# Binder Side Chains at a Mixed Polar and Greasy Site on TsaE

The site considered here poses a mixed chemical problem. Greasy side chains lie close to acidic ones, and in places the target offers little more than its own backbone. A binder therefore has to bury nonpolar surface, answer negative charge and satisfy backbone hydrogen-bonding groups, all within one small footprint. The target is the tRNA threonylcarbamoyladenosine biosynthesis protein TsaE from Candidatus Marinimicrobia, which belongs to a pathway that modifies tRNA. The binder is a nanobody. All structures and binding outcomes below are computed by a model, not measured at the bench.

Target sequence: MVVQKFEYELNTSSPAETQSLAEHLAAQMQPGDILALEGNLAAGKTTFTQGFTHYFQIEEYAASPTFTYMNEYHAGGVTILHIDAYRLKSGAELVGMGFWEYMESGVIALIEWADIVSDILPDDCIRIIFKGGGAHPNDRNISIQSPRALTIS

Starting nanobody: QVQLVESGGGLVQPGGSLRLSCAASGFTSSFNVMGWYRQAPGKQRELVARFAEPGPDLYADSVKGRFTISGDNAKNTVYLQMNSLKPEDTAVYYCNAREFFSGYTITSEDYWGQGTQVTVSS

Here is the predicted structure of the unmutated complex.
Amino acid sequence: MVVQKFEYELNTSSPAETQSLAEHLAAQMQPGDILALEGNLAAGKTTFTQGFTHYFQIEEYAASPTFTYMNEYHAGGVTILHIDAYRLKSGAELVGMGFWEYMESGVIALIEWADIVSDILPDDCIRIIFKGGGAHPNDRNISIQSPRALTIS
Amino acid sequence: QVQLVESGGGLVQPGGSLRLSCAASGFTSSFNVMGWYRQAPGKQRELVARFAEPGPDLYADSVKGRFTISGDNAKNTVYLQMNSLKPEDTAVYYCNAREFFSGYTITSEDYWGQGTQVTVSS
Repeated sequence: MVVQKFEYELNTSSPAETQSLAEHLAAQMQPGDILALEGNLAAGKTTFTQGFTHYFQIEEYAASPTFTYMNEYHAGGVTILHIDAYRLKSGAELVGMGFWEYMESGVIALIEWADIVSDILPDDCIRIIFKGGGAHPNDRNISIQSPRALTIS
Repeated sequence: QVQLVESGGGLVQPGGSLRLSCAASGFTSSFNVMGWYRQAPGKQRELVARFAEPGPDLYADSVKGRFTISGDNAKNTVYLQMNSLKPEDTAVYYCNAREFFSGYTITSEDYWGQGTQVTVSS
């Protein structure tokens, strides 16, 4: 089985632009999608998560990142499963918390630090890779790999 | 300029129905999301429903099961069918569109209609 991949390279120069990208992608997500946020730039992933959840009208403070790493949000006909994998050692811990049972129920999963749990993620997840190192301090290069075409360009 | 033209508001008895329409013109990008917000006196503007394609439509919990949003992308038009109306649905209803612009980066702009009054009185 060969998974078709669509690849996009994007640049953002502010938190607002990263949030606009997140909202743009959120508008195209379907139940069963997994968005895997990867890369070393924690601030970019957090900013993206804020835009993504804002599109679905989810209040950010309800997802405290320091004490809760798997949160279920119900948003007007969709369910978002937000996972911060930073403190996990592998995908086995995520599976032990019922990840696949959630996915079978039709949630949209958003996983921060997804490279830590990459051993259990399917090939057809949407991968969003945050890279630093633009010409200016606020620049971000963002690479997107998707199993389907997205309306980005 | 982007323009949003709402229609369909009015006065109705509790339990009644209304259908709101919003026609958009002037978009310059290939991707936008449209929906309805409402604002009652002294309250913050709140999302009522958002038409999404290919994703699922979104509804405020207070209207789920009573309101149905639909769209006609060929006409840049979104509709809100409002059934089983209650006095607490009384508000000015605003059409919203968010247009996304792709290029070197991603940006967005919000556009709002002038609003249409919905009054549900016993």

Residues are numbered sequentially along each chain. On the target, the helices contribute Glu17, Ser20, Leu21, Glu23, His24, Ala27, Gln28 and Phe56, among others. Strands supply Leu10, Asn11, Ala75 and Val78, and loops supply Met29 to Pro31, Gly76 and the stretch from Thr151 to Ser153. In the starting model, all three CDRs of the binder reach this surface. Each step below makes its substitutions in the best design so far and is compared with that design.

## 1. Gly55 to Ala, Tyr59 to Glu, Arg98 to Trp

In CDR2, Gly55 lightly touches target residues Ala27 and Met29, while Tyr59 shares a backbone-to-backbone hydrogen bond with Gly76. In CDR3, Arg98 forms a salt bridge with the target's Glu23. Together, the three substitutions are expected to weaken binding severely, so the best design so far is kept. The model finds no dependable placement for the variant. A likely contributor is the lost charge pairing, since Trp is neutral and cannot replace Arg opposite Glu23.

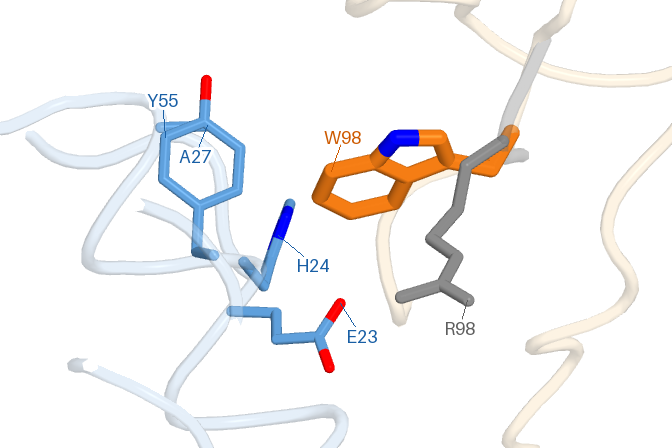
Arg98 to Trp, laid onto the earlier design's pose, with the old side chain in gray, the new one in orange and target residues Glu23, His24, Ala27 and Tyr55 in blue. Throughout, dashed lines are the polar contacts of just the one model drawn; the text counts only contacts that most of the models share.

## 2. Glu53 to Gln, Leu58 to Ile, Arg98 to Tyr

Glu53 in CDR2 grazes the target's Ala27, and Leu58, also in CDR2, lies against Phe56 and Val78. Arg98 again starts from its salt bridge with Glu23. What is modeled in this case is the set of three, and it appears to impair binding to the target badly; the best design so far stands. No new contacts can be read with confidence. Tyr is as uncharged as Trp, so the missing salt bridge may again matter, although the effect of Leu58 to Ile cannot be separated from it.

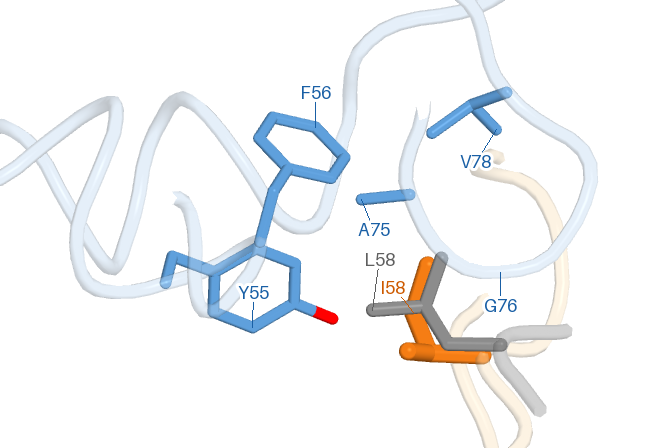
Leu58 to Ile, shown with target residues Tyr55, Phe56, Ala75, Gly76 and Val78.

## 3. Val33 to Phe, Asp57 to Tyr, Thr107 to Arg

Val33 in CDR1 has slight contact with target residues Ala27 and Tyr55, and Asp57 in CDR2 has slight contact with Gly76. Thr107 in CDR3 sits against the target's Glu17. If these substitutions go ahead, the best design so far is predicted to remain the better binder of the target, by a plain margin, and it is retained. The variant's own interface is not resolved reliably. One possible reason is size: Phe is much bulkier than Val and may not fit where Val33 sits.

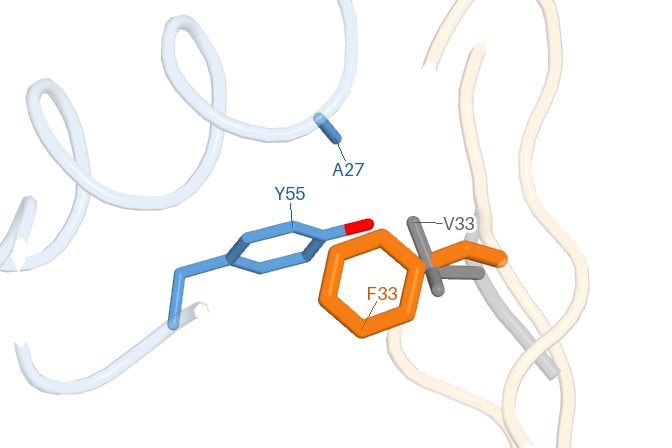
Val33 to Phe, shown with target residues Ala27 and Tyr55.

## 4. Pro54 to Tyr, Gly55 to Ser, Leu58 to Trp

All three positions are in CDR2. Pro54 rests against target residues Gln28 and Gln30, Gly55 only skims Ala27 and Met29, and Leu58 covers Phe56 and Val78. Given these substitutions, the model would expect binding that is improved, and the variant becomes the best design so far.

Tyr54 keeps Gln28 but not Gln30. Ser55 now lies against Ala27 and Gln28, and its side chain hydrogen-bonds to the backbone of Met29. Trp58 spreads over Phe56, Gln57, Ala75 and Gly76, with side-chain hydrogen bonds to the backbone of Phe56 and Ala75. Elsewhere, the binder's Ser102 gains hydrogen bonds to Ser153, while Pro56 leaves Val78. The gain plausibly reflects Trp offering both a broad aromatic surface and a polar group, though the three changes are not tested apart.

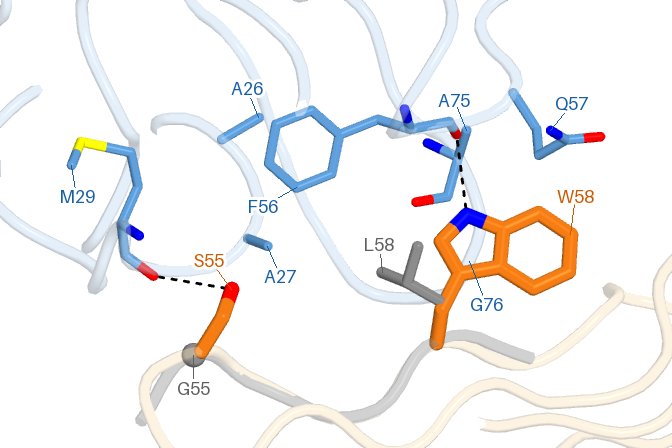
Leu58 to Trp and Gly55 to Ser, shown with target residues Ala26, Ala27, Met29, Phe56, Gln57, Ala75 and Gly76.

## 5. Trp58 to Glu, Arg98 to His, Thr107 to Gln

Trp58 begins with the broad contact and backbone hydrogen bonds just described, and Arg98 with its salt bridge to the target's Glu23. Thr107 now makes only light contact with Glu17 and Ser20. This combination is expected to weaken binding by a large margin, and the best design so far is unchanged. The new side chains have no trustworthy modelled positions. Glu at 58 would put a charge where an aromatic ring lay against Phe56, which probably hurts, but the substitution at Arg98 may contribute as well.

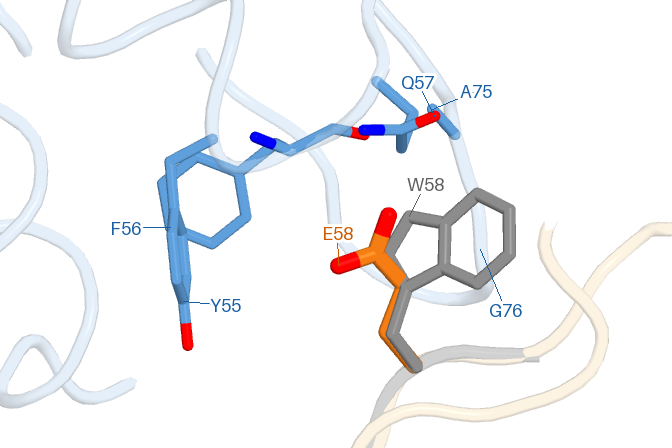
Trp58 to Glu, laid onto the earlier design's pose, with target residues Tyr55, Phe56, Gln57, Ala75 and Gly76.

## 6. Phe31 to Lys, Tyr59 to Phe, Gly103 to Val

Phe31 in CDR1 nestles among target residues His24, Ala27, Gln28 and Thr151. Tyr59 holds its backbone pairing with Gly76, and the backbone of Gly103 in CDR3 hydrogen-bonds to Ser153. What is modeled here is all three substitutions at once, and they appear to impair binding to the target heavily. The best design so far carries on. The model does not commit to an interface for the variant. Replacing an aromatic ring with a charged, flexible Lys is a plausible cost at 31.

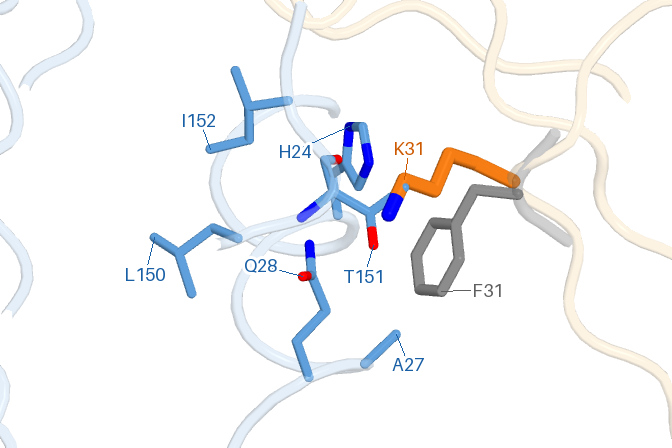
Phe31 to Lys, laid onto the earlier design's pose, with target residues His24, Ala27, Gln28, Leu150, Thr151 and Ile152.

## 7. Arg50 to Trp, Tyr104 to Ser, Thr105 to Arg

Arg50 in CDR2 lies on the target's Tyr55 and hydrogen-bonds to its backbone through its side chain. In CDR3, Tyr104 contacts Asn11 and pairs with it backbone to backbone. Thr105 packs beside Glu17, with side-chain hydrogen bonds to Glu17 and to the backbone of Asn11. If the three go ahead, the best design so far is predicted to be much the better binder, and it stays in place. The altered contacts remain uncertain. Losing Arg50's charged, polar side chain may be part of the cost, but three contact residues change together and the blame cannot be divided.

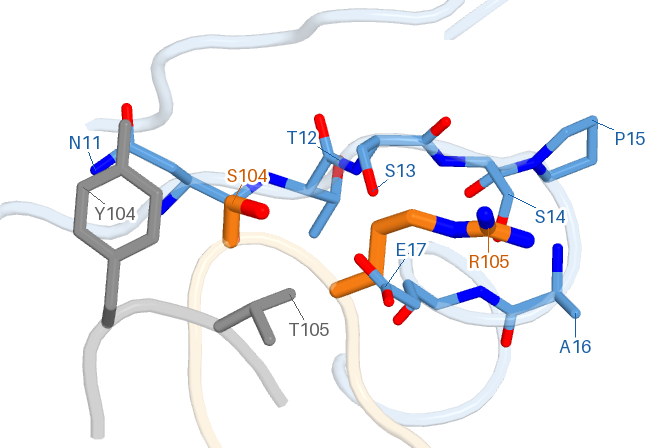
Thr105 to Arg and Tyr104 to Ser, laid onto the earlier design's pose, with target residues Asn11, Thr12, Ser13, Ser14, Pro15, Ala16 and Glu17.

## 8. Tyr54 to Gln, Ser55 to Thr, Thr107 to Val

Tyr54 rests on the target's Gln28. Ser55 touches Ala27 and Gln28 and hydrogen-bonds to the backbone of Met29, while Thr107 stays at the margin near Glu17 and Ser20. Given these substitutions, the model would expect binding that is greatly diminished, and the best design so far is retained. It offers no firm picture of the replacements. Thr keeps the hydroxyl of Ser, so the extra bulk of its methyl group is one candidate cause at 55.

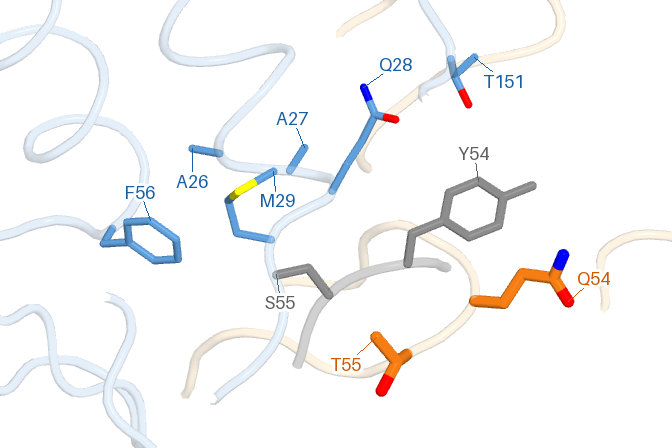
Ser55 to Thr and Tyr54 to Gln, laid onto the earlier design's pose, with target residues Ala26, Ala27, Gln28, Met29, Phe56 and Thr151.

## 9. Gly103 to Phe, Tyr104 to Leu, Thr105 to Trp

These neighbors form the middle of CDR3. Gly103 hydrogen-bonds to the target's Ser153 through its backbone, Tyr104 pairs with Asn11, and Thr105 engages Glu17 and the backbone of Asn11. The triple substitution is expected to weaken binding profoundly, leaving the best design so far as it was. Where the larger side chains would settle is unclear. Gly has no side chain at all, so introducing Phe at 103 may crowd a segment that works through its backbone.

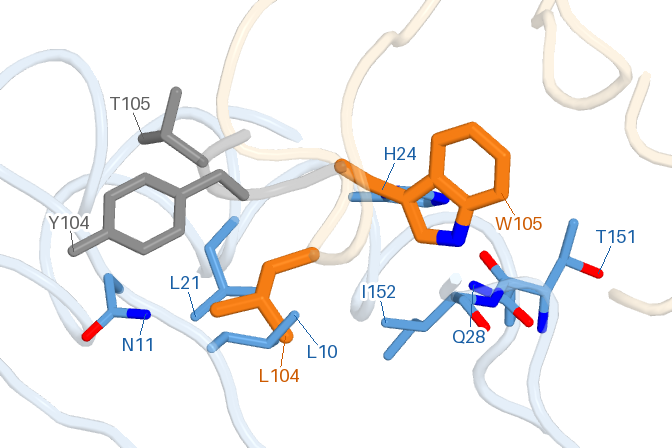
Thr105 to Trp and Tyr104 to Leu, laid onto the earlier design's pose, with target residues Leu10, Asn11, Leu21, His24, Gln28, Thr151 and Ile152.

## 10. Val33 to Leu, Pro56 to Ala, Tyr104 to Phe

Val33 has its slight contact with target residues Ala27 and Tyr55. Pro56 in CDR2 now lies against the target's Pro31, and Tyr104 holds Asn11. What is modeled is this trio, and it appears to impair binding to the target strongly; the best design so far persists. The variant's contacts are not defined with any assurance. Each substitution is modest in chemical terms, and the earlier contacts do not explain so large a predicted loss.

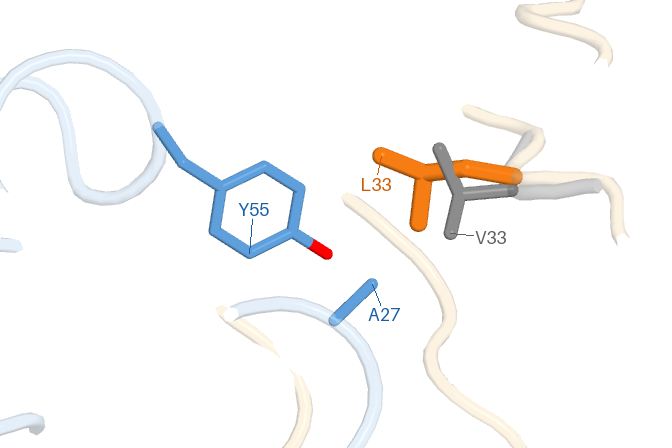
Val33 to Leu, laid onto the earlier design's pose, with target residues Ala27 and Tyr55.

## 11. Ser30 to Ala, Ile106 to Thr, Ser108 to Gln

Ser30 in CDR1 brushes the target's Thr151, and Ser108 in CDR3 brushes Ser20. Between them in importance of contact, Ile106 in CDR3 covers Leu10, Ser20 and Leu21. If these substitutions go ahead, the best design so far is predicted to be the better binder by far, and it is kept. The replacement contacts cannot be assigned securely. Thr is more polar than Ile, which probably suits the two target leucines less well.

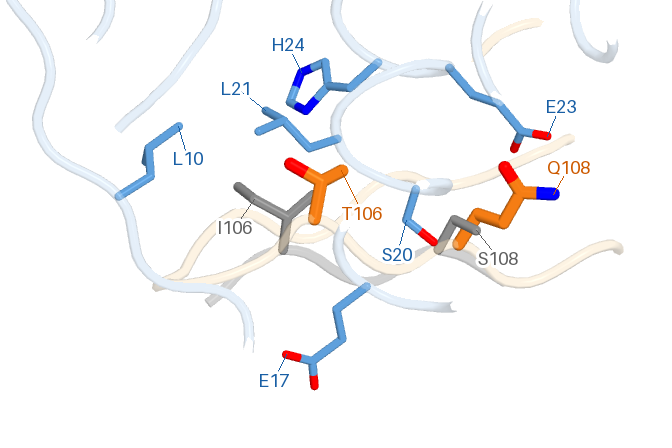
Ile106 to Thr and Ser108 to Gln, laid onto the earlier design's pose, with target residues Leu10, Glu17, Ser20, Leu21, Glu23 and His24.

## 12. Tyr54 to Asn, Phe100 to Trp, Thr105 to Val

Tyr54 sits on the target's Gln28, and Phe100 in CDR3 lies against Glu23 and His24. Thr105 hydrogen-bonds to Glu17 and to the backbone of Asn11. Given the three substitutions, the model would expect binding that is sharply diminished, so the best design so far remains. It gives no reliable view of the changed interface. Val is close to Thr in size but lacks the hydroxyl, so lost hydrogen bonding at 105 is a reasonable, unisolated explanation.

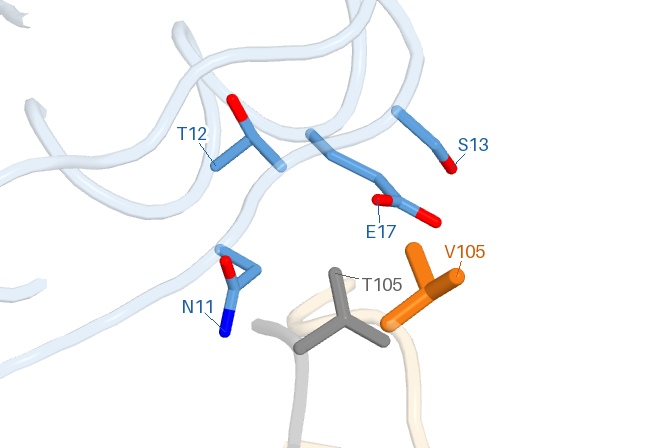
Thr105 to Val, laid onto the earlier design's pose, with target residues Asn11, Thr12, Ser13 and Glu17.

## 13. Asn32 to Tyr, Tyr59 to Ser, Tyr104 to Glu

Asn32 in CDR1 has no lasting contact with the target. Tyr59 pairs with Gly76 backbone to backbone, and Tyr104 does the same with Asn11 while also lying against it. This set is expected to improve binding, and the variant becomes the best design so far.

Ser59 preserves the backbone pairing with Gly76, which suggests that the large Tyr side chain is not needed for that bond. Tyr32 gains no lasting contact, and Glu104 loses those that Tyr104 had. The listed contacts therefore do not account for the predicted gain, nor show which substitution brings it.

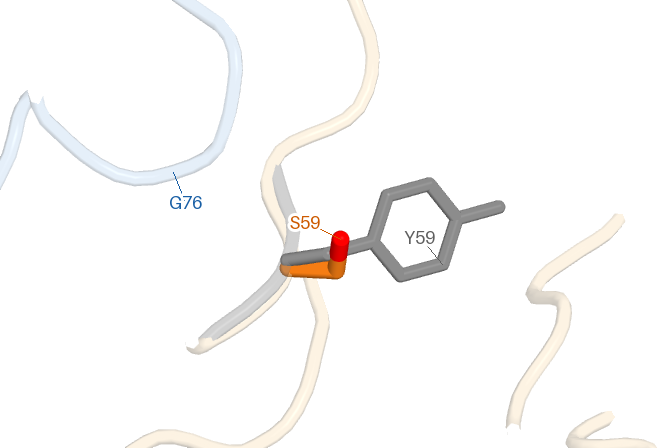
Tyr59 to Ser, shown with target residue Gly76.

## 14. Tyr54 to Ser, Pro56 to Phe, Trp58 to His

Tyr54 now makes only light contact, spread over target residues Ala27 to Gln30 and Thr151. Pro56 lies on Pro31, and Trp58 retains its wide contact around Phe56 and Ala75. What is modeled in this case is the triple change, and it appears to impair binding to the target severely. The best design so far holds. No settled interface emerges for the variant. His is aromatic but smaller than Trp, so it probably covers less of the surface at 58.

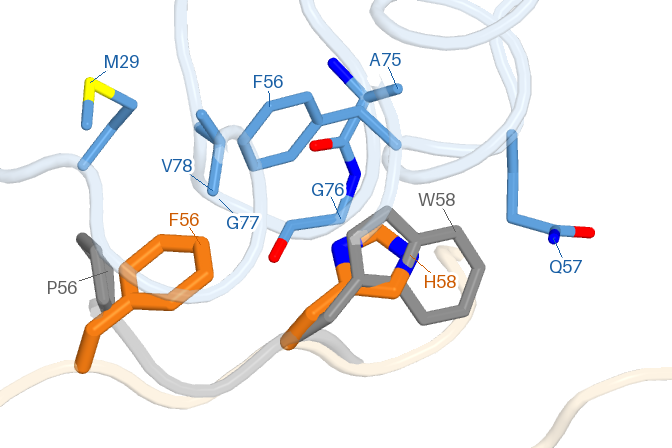
Pro56 to Phe and Trp58 to His, laid onto the earlier design's pose, with target residues Met29, Phe56, Gln57, Ala75, Gly76, Gly77 and Val78.

## 15. Phe31 to Leu, Tyr54 to Asn, Ile106 to Thr

Phe31 occupies its place among target residues His24, Ala27, Gln28 and Thr151. Tyr54 makes its light, scattered contact, and Ile106 covers Leu10, Ser20 and Leu21. The three together are expected to weaken binding by a wide margin, and the best design so far is not replaced. The resulting contacts are left open. Leu is nonpolar but has no aromatic ring, so lost aromatic surface at 31 is one possible cause, alongside the more polar Thr at 106.

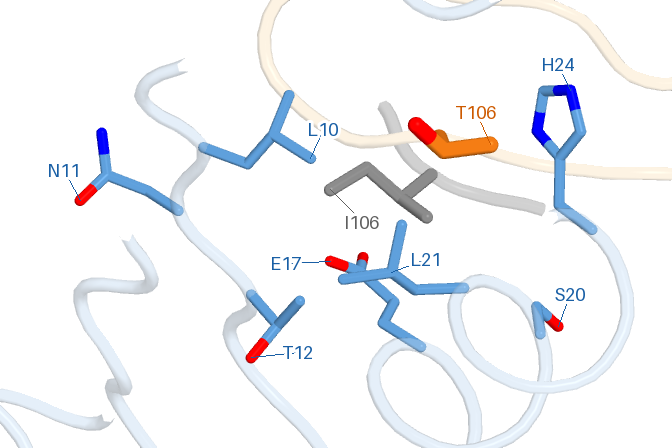
Ile106 to Thr, laid onto the earlier design's pose, with target residues Leu10, Asn11, Thr12, Glu17, Ser20, Leu21 and His24.

## 16. Pro56 to Asp, Ser59 to Ala, Ser102 to Val

Pro56 rests against the target's Pro31, and Ser59 keeps the backbone pairing with Gly76. Ser102 in CDR3 lies on Ile152 and hydrogen-bonds to Ser153 through both its backbone and its side chain. If these substitutions go ahead, the best design so far is predicted to be a far better binder, and it continues unchanged. The model cannot place the new residues convincingly. Val has no hydroxyl, so it cannot supply the side-chain hydrogen bonds of Ser102, a likely part of the loss.

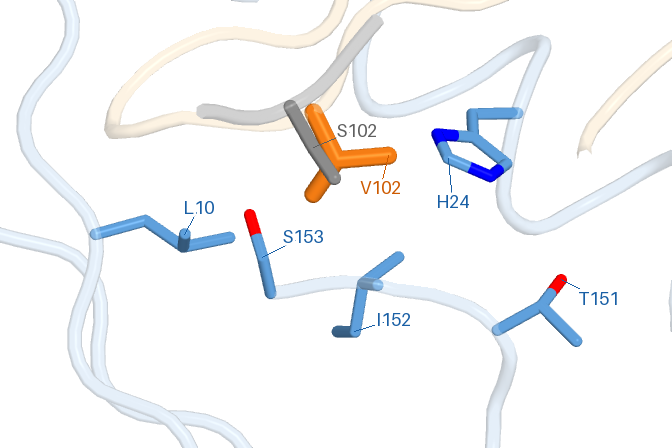
Ser102 to Val, laid onto the earlier design's pose, with target residues Leu10, His24, Thr151, Ile152 and Ser153.

## 17. Phe31 to Tyr, Arg50 to Gly, Ser59 to Tyr

Phe31 keeps its contacts with target residues His24, Ala27, Gln28 and Thr151. Arg50 lies on Tyr55 and hydrogen-bonds to its backbone, and Ser59 pairs with Gly76. Given these substitutions, the model would expect binding that is very much diminished, and the best design so far survives. The variant's interface is too uncertain to describe. Gly removes the whole side chain of Arg50, and with it the hydrogen bond to Tyr55, which offers the simplest partial explanation.

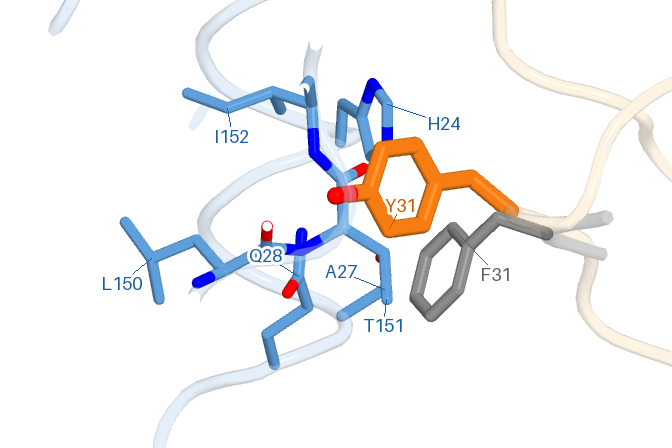
Phe31 to Tyr, laid onto the earlier design's pose, with target residues His24, Ala27, Gln28, Leu150, Thr151 and Ile152.

## 18. Tyr54 to Leu, Trp58 to Leu, Ser59 to Tyr

Tyr54 makes light contact with target residues Ala27 to Gln30 and Thr151. Trp58 covers Phe56, Gln57, Ala75 and Gly76 and hydrogen-bonds to the backbone of Phe56 and Ala75. Ser59 pairs with Gly76. The substitutions are expected to weaken binding greatly, and the best design so far is kept.

Here the new contacts can be read. Leu54 lies on Gln28, Leu58 reaches only Phe56, and Tyr59 merely grazes Gly76 without the backbone pairing. Ser102 gains contact with Ser153, and Thr105 with Glu17, but these do not offset the predicted loss. Leu has no polar side-chain group, so it cannot replace the hydrogen bonds of Trp58.

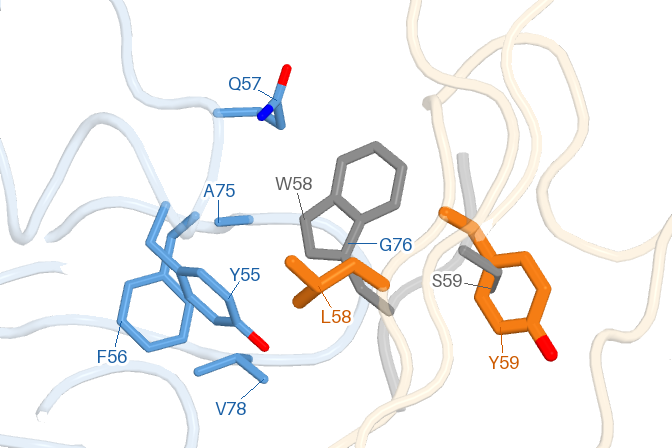
Trp58 to Leu and Ser59 to Tyr, shown with target residues Tyr55, Phe56, Gln57, Ala75, Gly76 and Val78.

## The resulting design

The overall best is the design from step 13, which is predicted to bind far better than the starting nanobody. It carries Tyr32, Tyr54, Ser55, Trp58, Ser59 and Glu104, and its modelled interface deserves moderate confidence.

Final nanobody: QVQLVESGGGLVQPGGSLRLSCAASGFTSSFYVMGWYRQAPGKQRELVARFAEYSPDWSADSVKGRFTISGDNAKNTVYLQMNSLKPEDTAVYYCNAREFFSGETITSEDYWGQGTQVTVSS

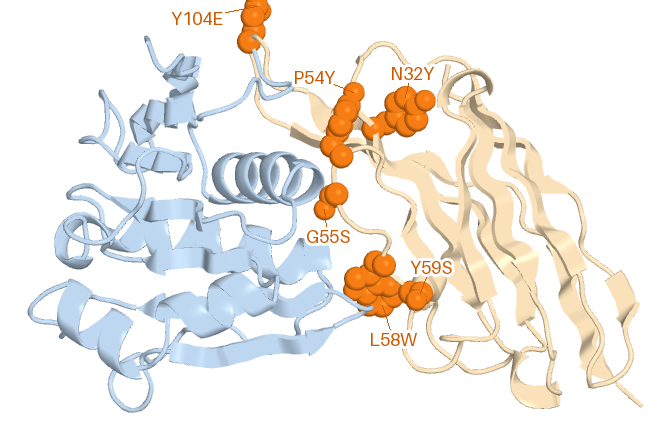
The whole final complex, with the target in pale blue, the binder in pale orange and the side chains that differ from the start as orange spheres.

## What this target wants from a binder

The predictions favor a CDR2 that combines aromatic surface with well-placed polarity. At 58, Trp is the preferred side chain: it covers the target's Phe56 and Ala75 and hydrogen-bonds to their backbone, whereas Ile, Glu, His and Leu all appear in weakened variants. At 55, a small hydroxyl residue, Ser, suits the Met29 backbone; Ala and Thr fare poorly in their combinations. Arg50 is best kept for Tyr55. At 59, the backbone pairing with Gly76 seems to matter more than a large side chain, and Ser is the one replacement found in an improved design.

Around the target's helices, the predictions favor Phe at 31, Arg at 98 opposite Glu23, and a greasy Ile at 106 against Leu10 and Leu21. Near Ser153, they favor Ser at 102 and the compact Gly at 103. Position 104 is less clear, since Glu belongs to an improved design while Ser, Leu and Phe belong to weakened ones.

What to avoid, on this evidence, is uncharged residues at 98, charge at 31 or 58, and added bulk at 33 or 103. These lessons keep a shared doubt: every substitution was tested in company, so each marks a preference of the model rather than a proven single effect.